A lysine on one of the target's helices stands out at this site: the starting nanobody meets it with an aromatic ring, a backbone hydrogen bond and a salt bridge. The target is an Activator of Hsp90 ATPase homologue 1/2-like C-terminal domain-containing protein from Propionibacteriales, possibly a single domain of it. All structures and binding outcomes here are computational estimates, and none has been measured.

Target sequence: MDTSPIVHELTLTCTPDHAFEVFTSRIGEWWDPQYSGNPETLTSVTIDPRMRGQITERHSDGSEHDWGEVIAWDPPAKVAFSFTLAQDRTVPSVVRATFVPSDEGTRMTFEHDGWNELNAEARGKFNEWPHLLERFVEATR

Starting nanobody (VHH): QLQLVESGGGLVQAGGSMRLSCAASRNFVSYQAGWHRQAPGKQRELVAKIGISYTDYADSVKGRFTISRDNTKNTVYLQMNSLKVEDTAVYYCAAFRFFQADDYWGQGTQVTVSS

Modelled complex:
Amino acid sequence: MDTSPIVHELTLTCTPDHAFEVFTSRIGEWWDPQYSGNPETLTSVTIDPRMRGQITERHSDGSEHDWGEVIAWDPPAKVAFSFTLAQDRTVPSVVRATFVPSDEGTRMTFEHDGWNELNAEARGKFNEWPHLLERFVEATR
Amino acid sequence: QLQLVESGGGLVQAGGSMRLSCAASRNFVSYQAGWHRQAPGKQRELVAKIGISYTDYADSVKGRFTISRDNTKNTVYLQMNSLKVEDTAVYYCAAFRFFQADDYWGQGTQVTVSS
Repeated sequence: MDTSPIVHELTLTCTPDHAFEVFTSRIGEWWDPQYSGNPETLTSVTIDPRMRGQITERHSDGSEHDWGEVIAWDPPAKVAFSFTLAQDRTVPSVVRATFVPSDEGTRMTFEHDGWNELNAEARGKFNEWPHLLERFVEATR
Repeated sequence: QLQLVESGGGLVQAGGSMRLSCAASRNFVSYQAGWHRQAPGKQRELVAKIGISYTDYADSVKGRFTISRDNTKNTVYLQMNSLKVEDTAVYYCAAFRFFQADDYWGQGTQVTVSS
């Protein structure tokens, strides 16, 4: 049983303000629909930009599914939210992104954490963050 | 509801090769898919997984087994080379999506490796 954080570190050529904006306000532009409840009907993914704001996917039939809620909101340096995709909603994981200025832009650390005995089986389903983060990087350009 | 049907199993001598197929009842390009196996008296274990951008293998099969998919045929394959007696098991196809809690499983196909 692996309960360690899933960690990815990225070097971005944009400012922390821009990276934070793309990661949060523009998540729906880079999120791959294949990682939603139904890729053929997905119309948006949004993050309400405040503490306890909902992260919600929406579909063409009017249905909505929340992923979790914002638990840290410190633009442009940090965002975190609870995360329930592919798991029991009562035992969420946590997604965190931090953005630190660097000489050539921004150093980003992405973490998917909050693993425990009750949700660790779901951890093994999250093998595609590199793919999603590549799309995020493209969207920053 | 997605249905998965395995085929290609059977009896093979150690050192031999075999290819398993897993056919899906509908388009499953959005699914991550994999092969698991269960030997008598043992727990079911992951053998190989394939996603949009990755493949992953159990250590015991690395270099010997290859997972692949053909989305035009809605089919996932497991090419098994250099088979060993300890590869004897029922092999199950499984599929899931990132956002769904439920997994879909086939009924299994027996692979028996004789010495």

Numbering runs sequentially along each chain and follows no antibody scheme. The lysine is target K125. The binder's CDR3 reaches from it to a hydrophobic patch around target Y35, L85 and F126, while CDR2 lies along target N127, E128 and H131. Each round mutates the template, meaning the best design so far.

## Round 1: F98I

Binder F98, in CDR3, rests against target W31, Y35, L85 and F126. Judged against the template, the F98I variant's predicted hold on the target is neither firmer nor looser, so F98 stays. Isoleucine keeps the contacts with target Y35 and F126, which suggests that a smaller hydrophobic group can do much of the ring's job.

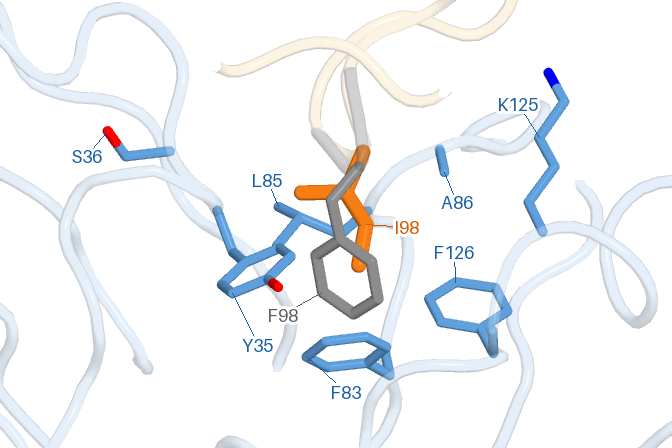
F98I with target Y35, L85, K125 and F126; the old side chain is gray, the new one orange and the target's residues blue. Each close-up shows one of several predicted models, with close polar atoms joined by dashes; the discussion ignores those that don't recur across predictions.

## Round 2: V29Y

Consider V29Y in CDR1, where the valine only grazes target Q34. Relative to the template, predicted affinity is neither raised nor lowered, and the mutation is dropped. Tyrosine lies against target Q34 and P39 and hydrogen-bonds to E40, but these peripheral contacts seem to add little.

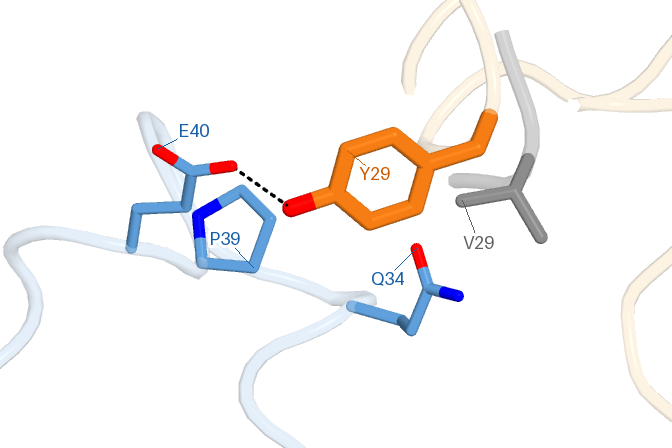
V29Y beside target Q34, P39 and E40.

## Round 3: Y54W

Binder Y54, in CDR2, hydrogen-bonds to target N127 and leans on N127 and E128. The Y54W change is predicted to hurt binding, and the template stands. The variant cannot be placed reliably on the target. The bulkier indole, which lacks the hydroxyl, may suit this polar spot poorly.

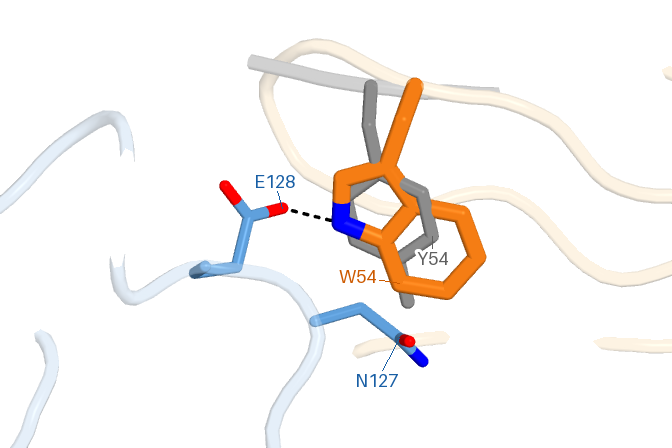
Y54W beside target N127 and E128.

## Round 4: A101N

Binder A101, in CDR3, hydrogen-bonds to target K125 through its backbone. Against the template, the A101N variant's modelled hold is firmer, and it becomes the new template. Asparagine hydrogen-bonds to target K125 and touches A86 and Q87, while binder F99 gains a backbone-to-backbone hydrogen bond with target A86. The longer, polar side chain probably helps seat the loop.

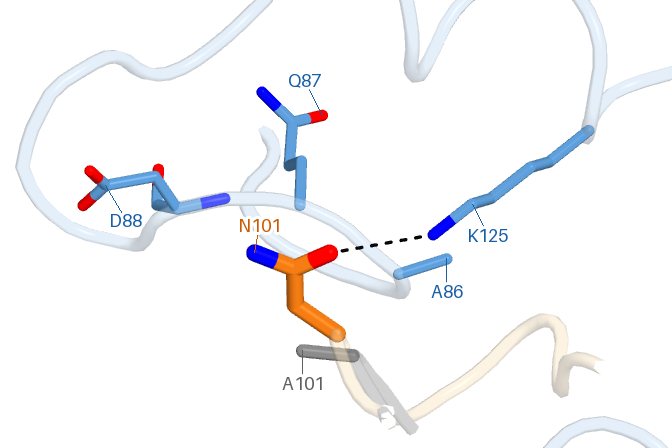
A101N among target A86, Q87, D88 and K125.

## Round 5: V29A

Consider V29A, which trims the CDR1 valine that brushes target Q34. Computed affinity is about level with the template's, so valine remains. Alanine makes the same glancing contact, and the side chain appears to matter little in this setting.

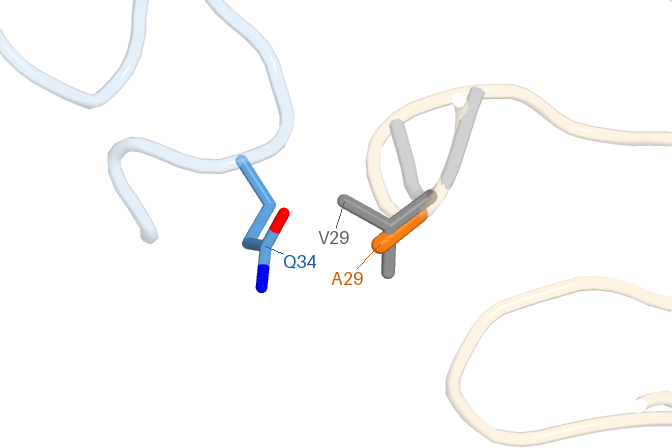
V29A near target Q34.

## Round 6: G51W

Binder G51, in CDR2, has only faint contact with target E128. The G51W change is predicted to hurt binding severely and is discarded. No dependable bound structure emerges. A plausible reason is that the large, rigid indole cannot fit where CDR2 meets the target.

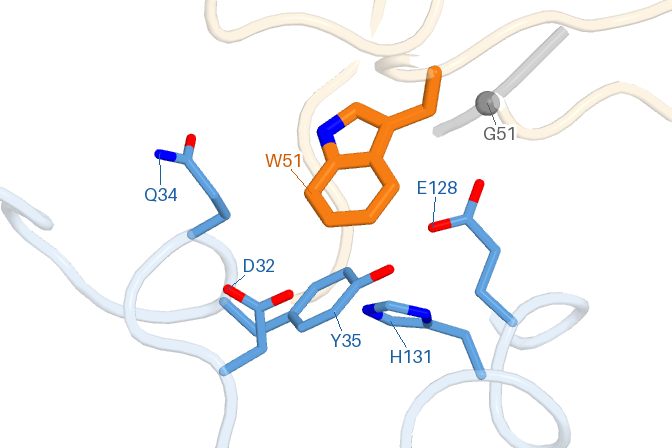
G51W with target Q34, Y35, E128 and H131.

## Round 7: Y54H+F96M+D103I

Binder Y54 contacts target N127 and E128. In CDR3, F96 lies against target K125 and D103 forms a salt bridge with it. Judged against the template, the triple variant's predicted hold is looser, and it is not kept. Its placement is uncertain. Taking both the ring and the counter-charge away from the lysine could be costly, though no single mutation can be blamed.

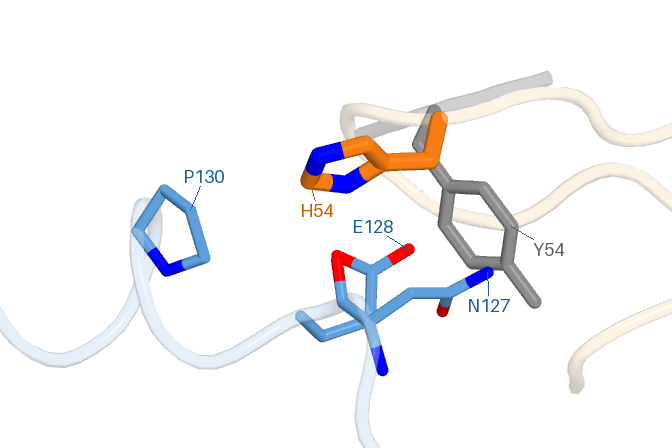
Y54H near target N127, E128 and P130.

## Round 8: Y54S+F98Y+F99S

Consider Y54S+F98Y+F99S. Binder Y54 sits at target N127 and E128, F98 fills the hydrophobic patch, and F99 covers target S36, G37, E57, H65 and L85. Relative to the template, predicted affinity is raised, and all three mutations carry forward.

Binder S54 hydrogen-bonds to target N127 and E128. Y98 stays on the patch and adds a hydrogen bond to the backbone of target K125, while S99 bonds to target E57 and, through its backbone, H65. Elsewhere, binder K49 and S53 gain hydrogen bonds, and N101 loses its contacts with target A86 and K125. Hydroxyls may suit the polar rim of the patch, but the credit belongs to the set.

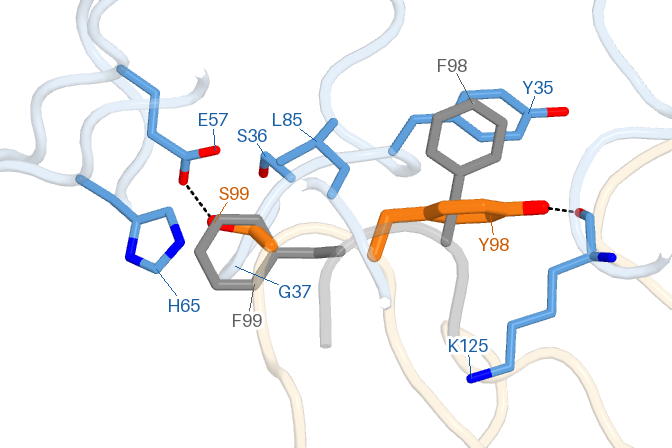
F98Y and F99S with target Y35, S36, E57, H65, L85 and K125.

## Round 9: A33V+G51L+S53R

Binder A33, in CDR1, has no consistent target contact, and G51 skims target E128. Binder S53 hydrogen-bonds to target Y35 and E128 and touches H131. The combined change is predicted to help binding and gives the new template.

L51 now nestles against target K125 and E128, perhaps fitting where tryptophan did not because it is smaller and more flexible. R53 keeps the backbone hydrogen bond to target E128, lies along E128 and H131, and hydrogen-bonds to H131. V33 stays out of the interface, while the binder's framework residues H36 and R44 engage target E121, the arginine by a salt bridge. Fuller packing and a wider footprint may explain the gain, though the individual shares are unknown.

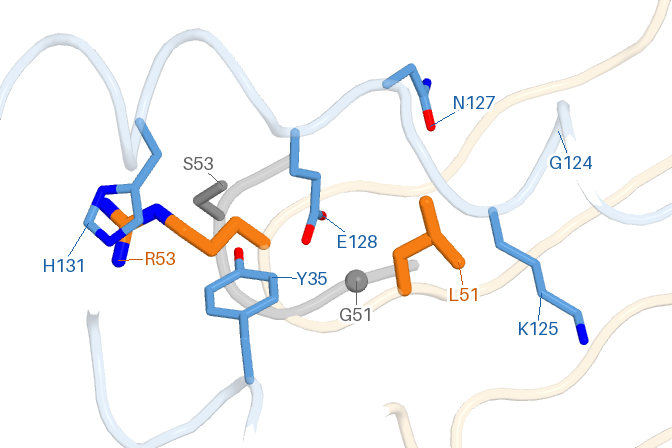
S53R and G51L with target Y35, K125, N127, E128 and H131.

## Round 10: V29A

In the current template, binder V29 makes no lasting contact with the target. The V29A variant's predicted hold is firmer than the template's, and the mutation is adopted. Alanine makes no lasting contact either. In CDR3, the backbone hydrogen bonding to target A86 passes from binder Y98 and Q100 to S99, and Y98 pairs with the backbone of target G37. The effect may be indirect; local contacts do not explain why this differs from round 5.

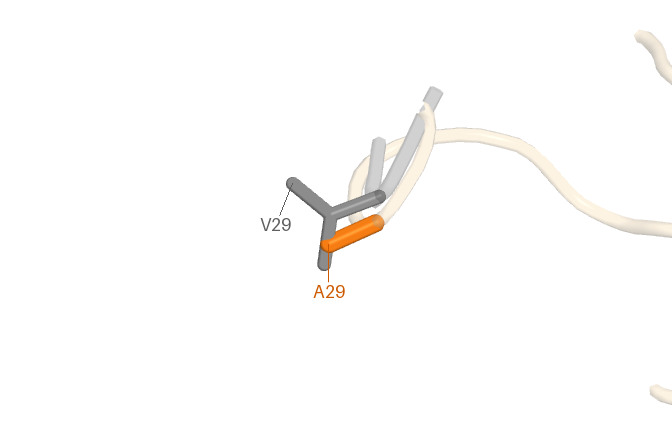
V29A, with no target residue close enough to be drawn.

## Round 11: F96I

Consider F96I, which replaces the ring lying against target A86 and K125. Relative to the template, expected affinity is sharply lowered, so F96 stays. The model finds no trustworthy binding position. Branched isoleucine probably cannot supply the broad, flat face that a ring offers the lysine's aliphatic stem.

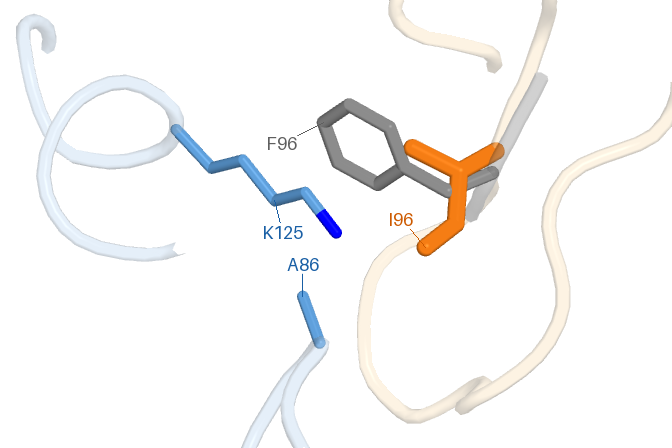
F96I beside target A86 and K125.

## Round 12: I52F+Q100D+D103F

Binder I52 sits against target Q34 and Y35, with a backbone hydrogen bond to E128. Binder Q100 hydrogen-bonds to target T84, R89 and the D66 backbone, and D103 pairs with target K125. The three mutations together are predicted to hurt binding badly, and none is kept. No reliable complex is available to inspect. Crowding at position 52, loss of the glutamine's reach and hydrogen-bond donor, and loss of the salt bridge are all possible causes.

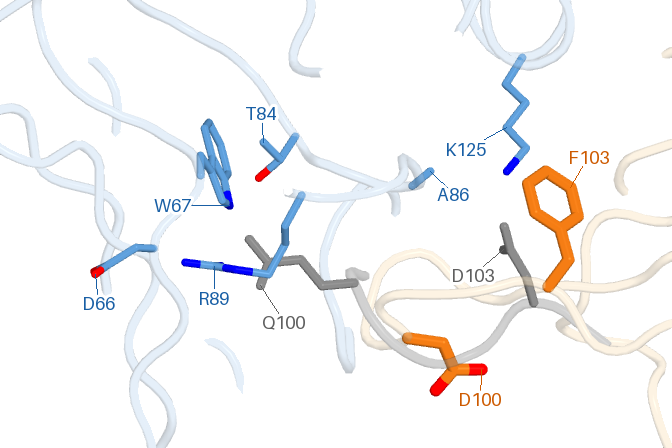
Q100D and D103F, overlaid on the template's pose, with target D66, T84, R89 and K125.

## Round 13: I52L+Y98H+D103N

Binder I52 touches target Q34 and Y35, Y98 spans the hydrophobic patch, and D103 balances the charge of target K125. Judged against the template, this variant's computed hold is far looser, and it is set aside. Its binding geometry is unresolved. Asparagine cannot form the salt bridge and histidine offers the patch less hydrophobic surface, but the leucine could also contribute.

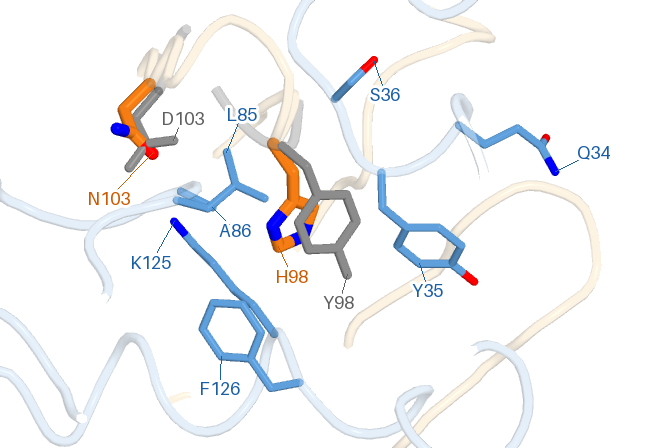
Y98H and D103N, overlaid on the template's pose, with target Y35, L85, K125 and F126.

## Round 14: R53K

Consider R53K, at the arginine that lies along target E128 and H131 and hydrogen-bonds to the histidine. Predicted affinity is lowered relative to the template, which keeps R53. Lysine preserves the packing and the backbone bond to target E128 but loses the bond to H131. Binder S99 also loses its backbone bond with target A86. Since the charge is unchanged, the guanidinium's shape and hydrogen bonding probably matter.

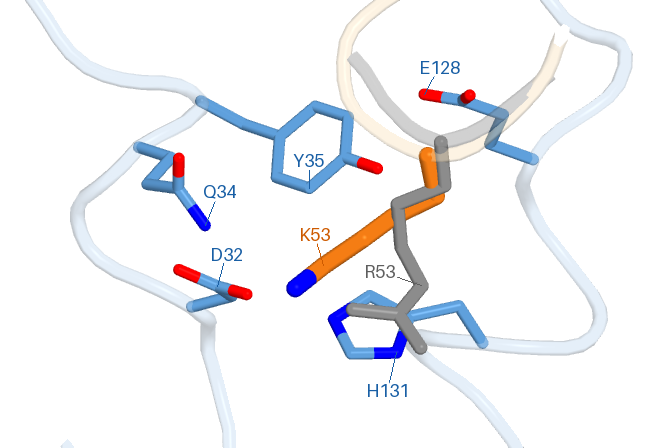
R53K with target D32, Y35, E128 and H131.

## Round 15: R53Y+Y98V+S99N

Binder R53 engages target E128 and H131, Y98 covers the patch, and S99 pairs with the backbone of target A86. The triple change is predicted to hurt binding greatly, leaving the template as it is.

Y53 gains a hydrogen bond to target D32 but makes none to H131. V98 reaches only target Y35 and S36, and N99 only target G37. The binder shifts, and its framework lets go of target E121. Poorer coverage of the patch and the shift itself may both contribute.

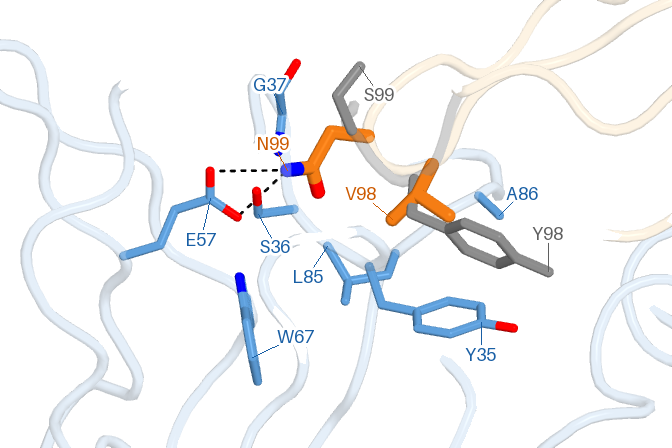
Y98V and S99N with target Y35, S36, G37, L85 and A86.

## Round 16: R53S+S54L+Q100H

Binder R53 and S54 both hydrogen-bond to target E128, with R53 also bonding to target H131. Binder Q100 bonds to target D66, T84 and R89. Against the template, the variant's predicted hold is much looser, and it is dropped. It has no well-defined position on the target. Replacing hydrogen-bonding side chains in both loops at once is a likely cause, though their roles cannot be separated.

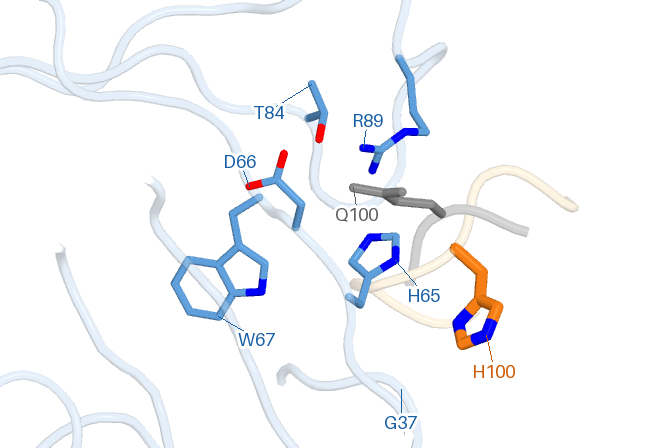
Q100H among target H65, D66, W67, T84 and R89.

## Round 17: R53Y+R97P+D102H

Consider R53Y+R97P+D102H. Binder R53 lies on target E128 and H131. In CDR3, R97 just brushes target G37 and A86, and binder D102 has no regular partner. Relative to the template, modelled affinity is greatly lowered, and the mutations are not kept.

Y53 again bonds to target D32 and not to H131, while P97 and H102 make little or no contact. The binder shifts and loses target E121, despite new contacts between binder Q32 and target K125. The parallel with round 15 points toward R53Y, but it is never tested alone, and proline may also distort CDR3.

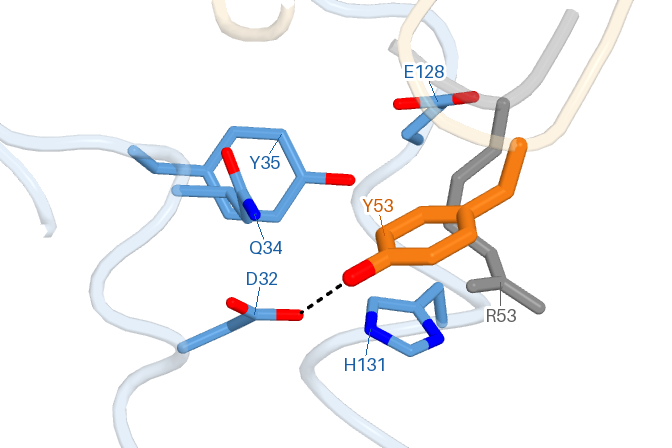
R53Y with target D32, Q34, Y35, E128 and H131.

## The best design and what the target favors

The best design is the template from round 10, which carries V29A+A33V+G51L+S53R+Y54S+F98Y+F99S+A101N. It is predicted to bind far better than the starting nanobody, and its interface is modelled with confidence.

Final sequence: QLQLVESGGGLVQAGGSMRLSCAASRNFASYQVGWHRQAPGKQRELVAKILIRSTDYADSVKGRFTISRDNTKNTVYLQMNSLKVEDTAVYYCAAFRYSQNDDYWGQGTQVTVSS

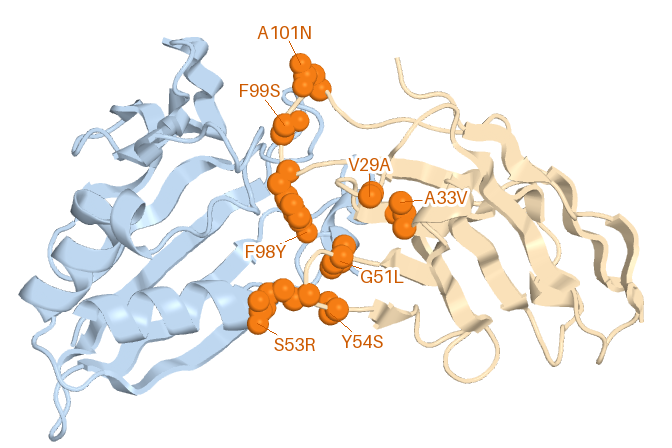
The whole final complex, with the target pale blue, the binder pale orange and the side chains that differ from the start as orange spheres.

In CDR3, the predictions favor an aromatic ring at position 96 against target K125. They also appear to favor an acidic partner for that lysine at 103, though this position is only changed in combinations. Position 98 suits a sizeable hydrophobic side chain on target Y35, L85 and F126, with tyrosine adding a bond to the target's backbone. Neutral polar residues follow in the best design: serine at 99, a hydrogen-bonding glutamine at 100 and asparagine at 101, of which only the last is shown to help on its own.

In CDR2, the favored arrangement has medium-sized aliphatic residues at 51 and 52, arginine at 53 against target H131, and serine at 54. The backbone of positions 52 to 54 holds target E128. Binder K49 and D56 hydrogen-bond to target N127, and framework H36 and R44 extend the interface to target E121. Extra contacts from binder position 29 bring no predicted gain, and alanine there helps only in the later template.

The predictions disfavor tryptophan at 51 or 54, isoleucine at 96 and lysine in place of R53. They also go against combinations that remove the salt bridge to target K125 or move the framework off target E121.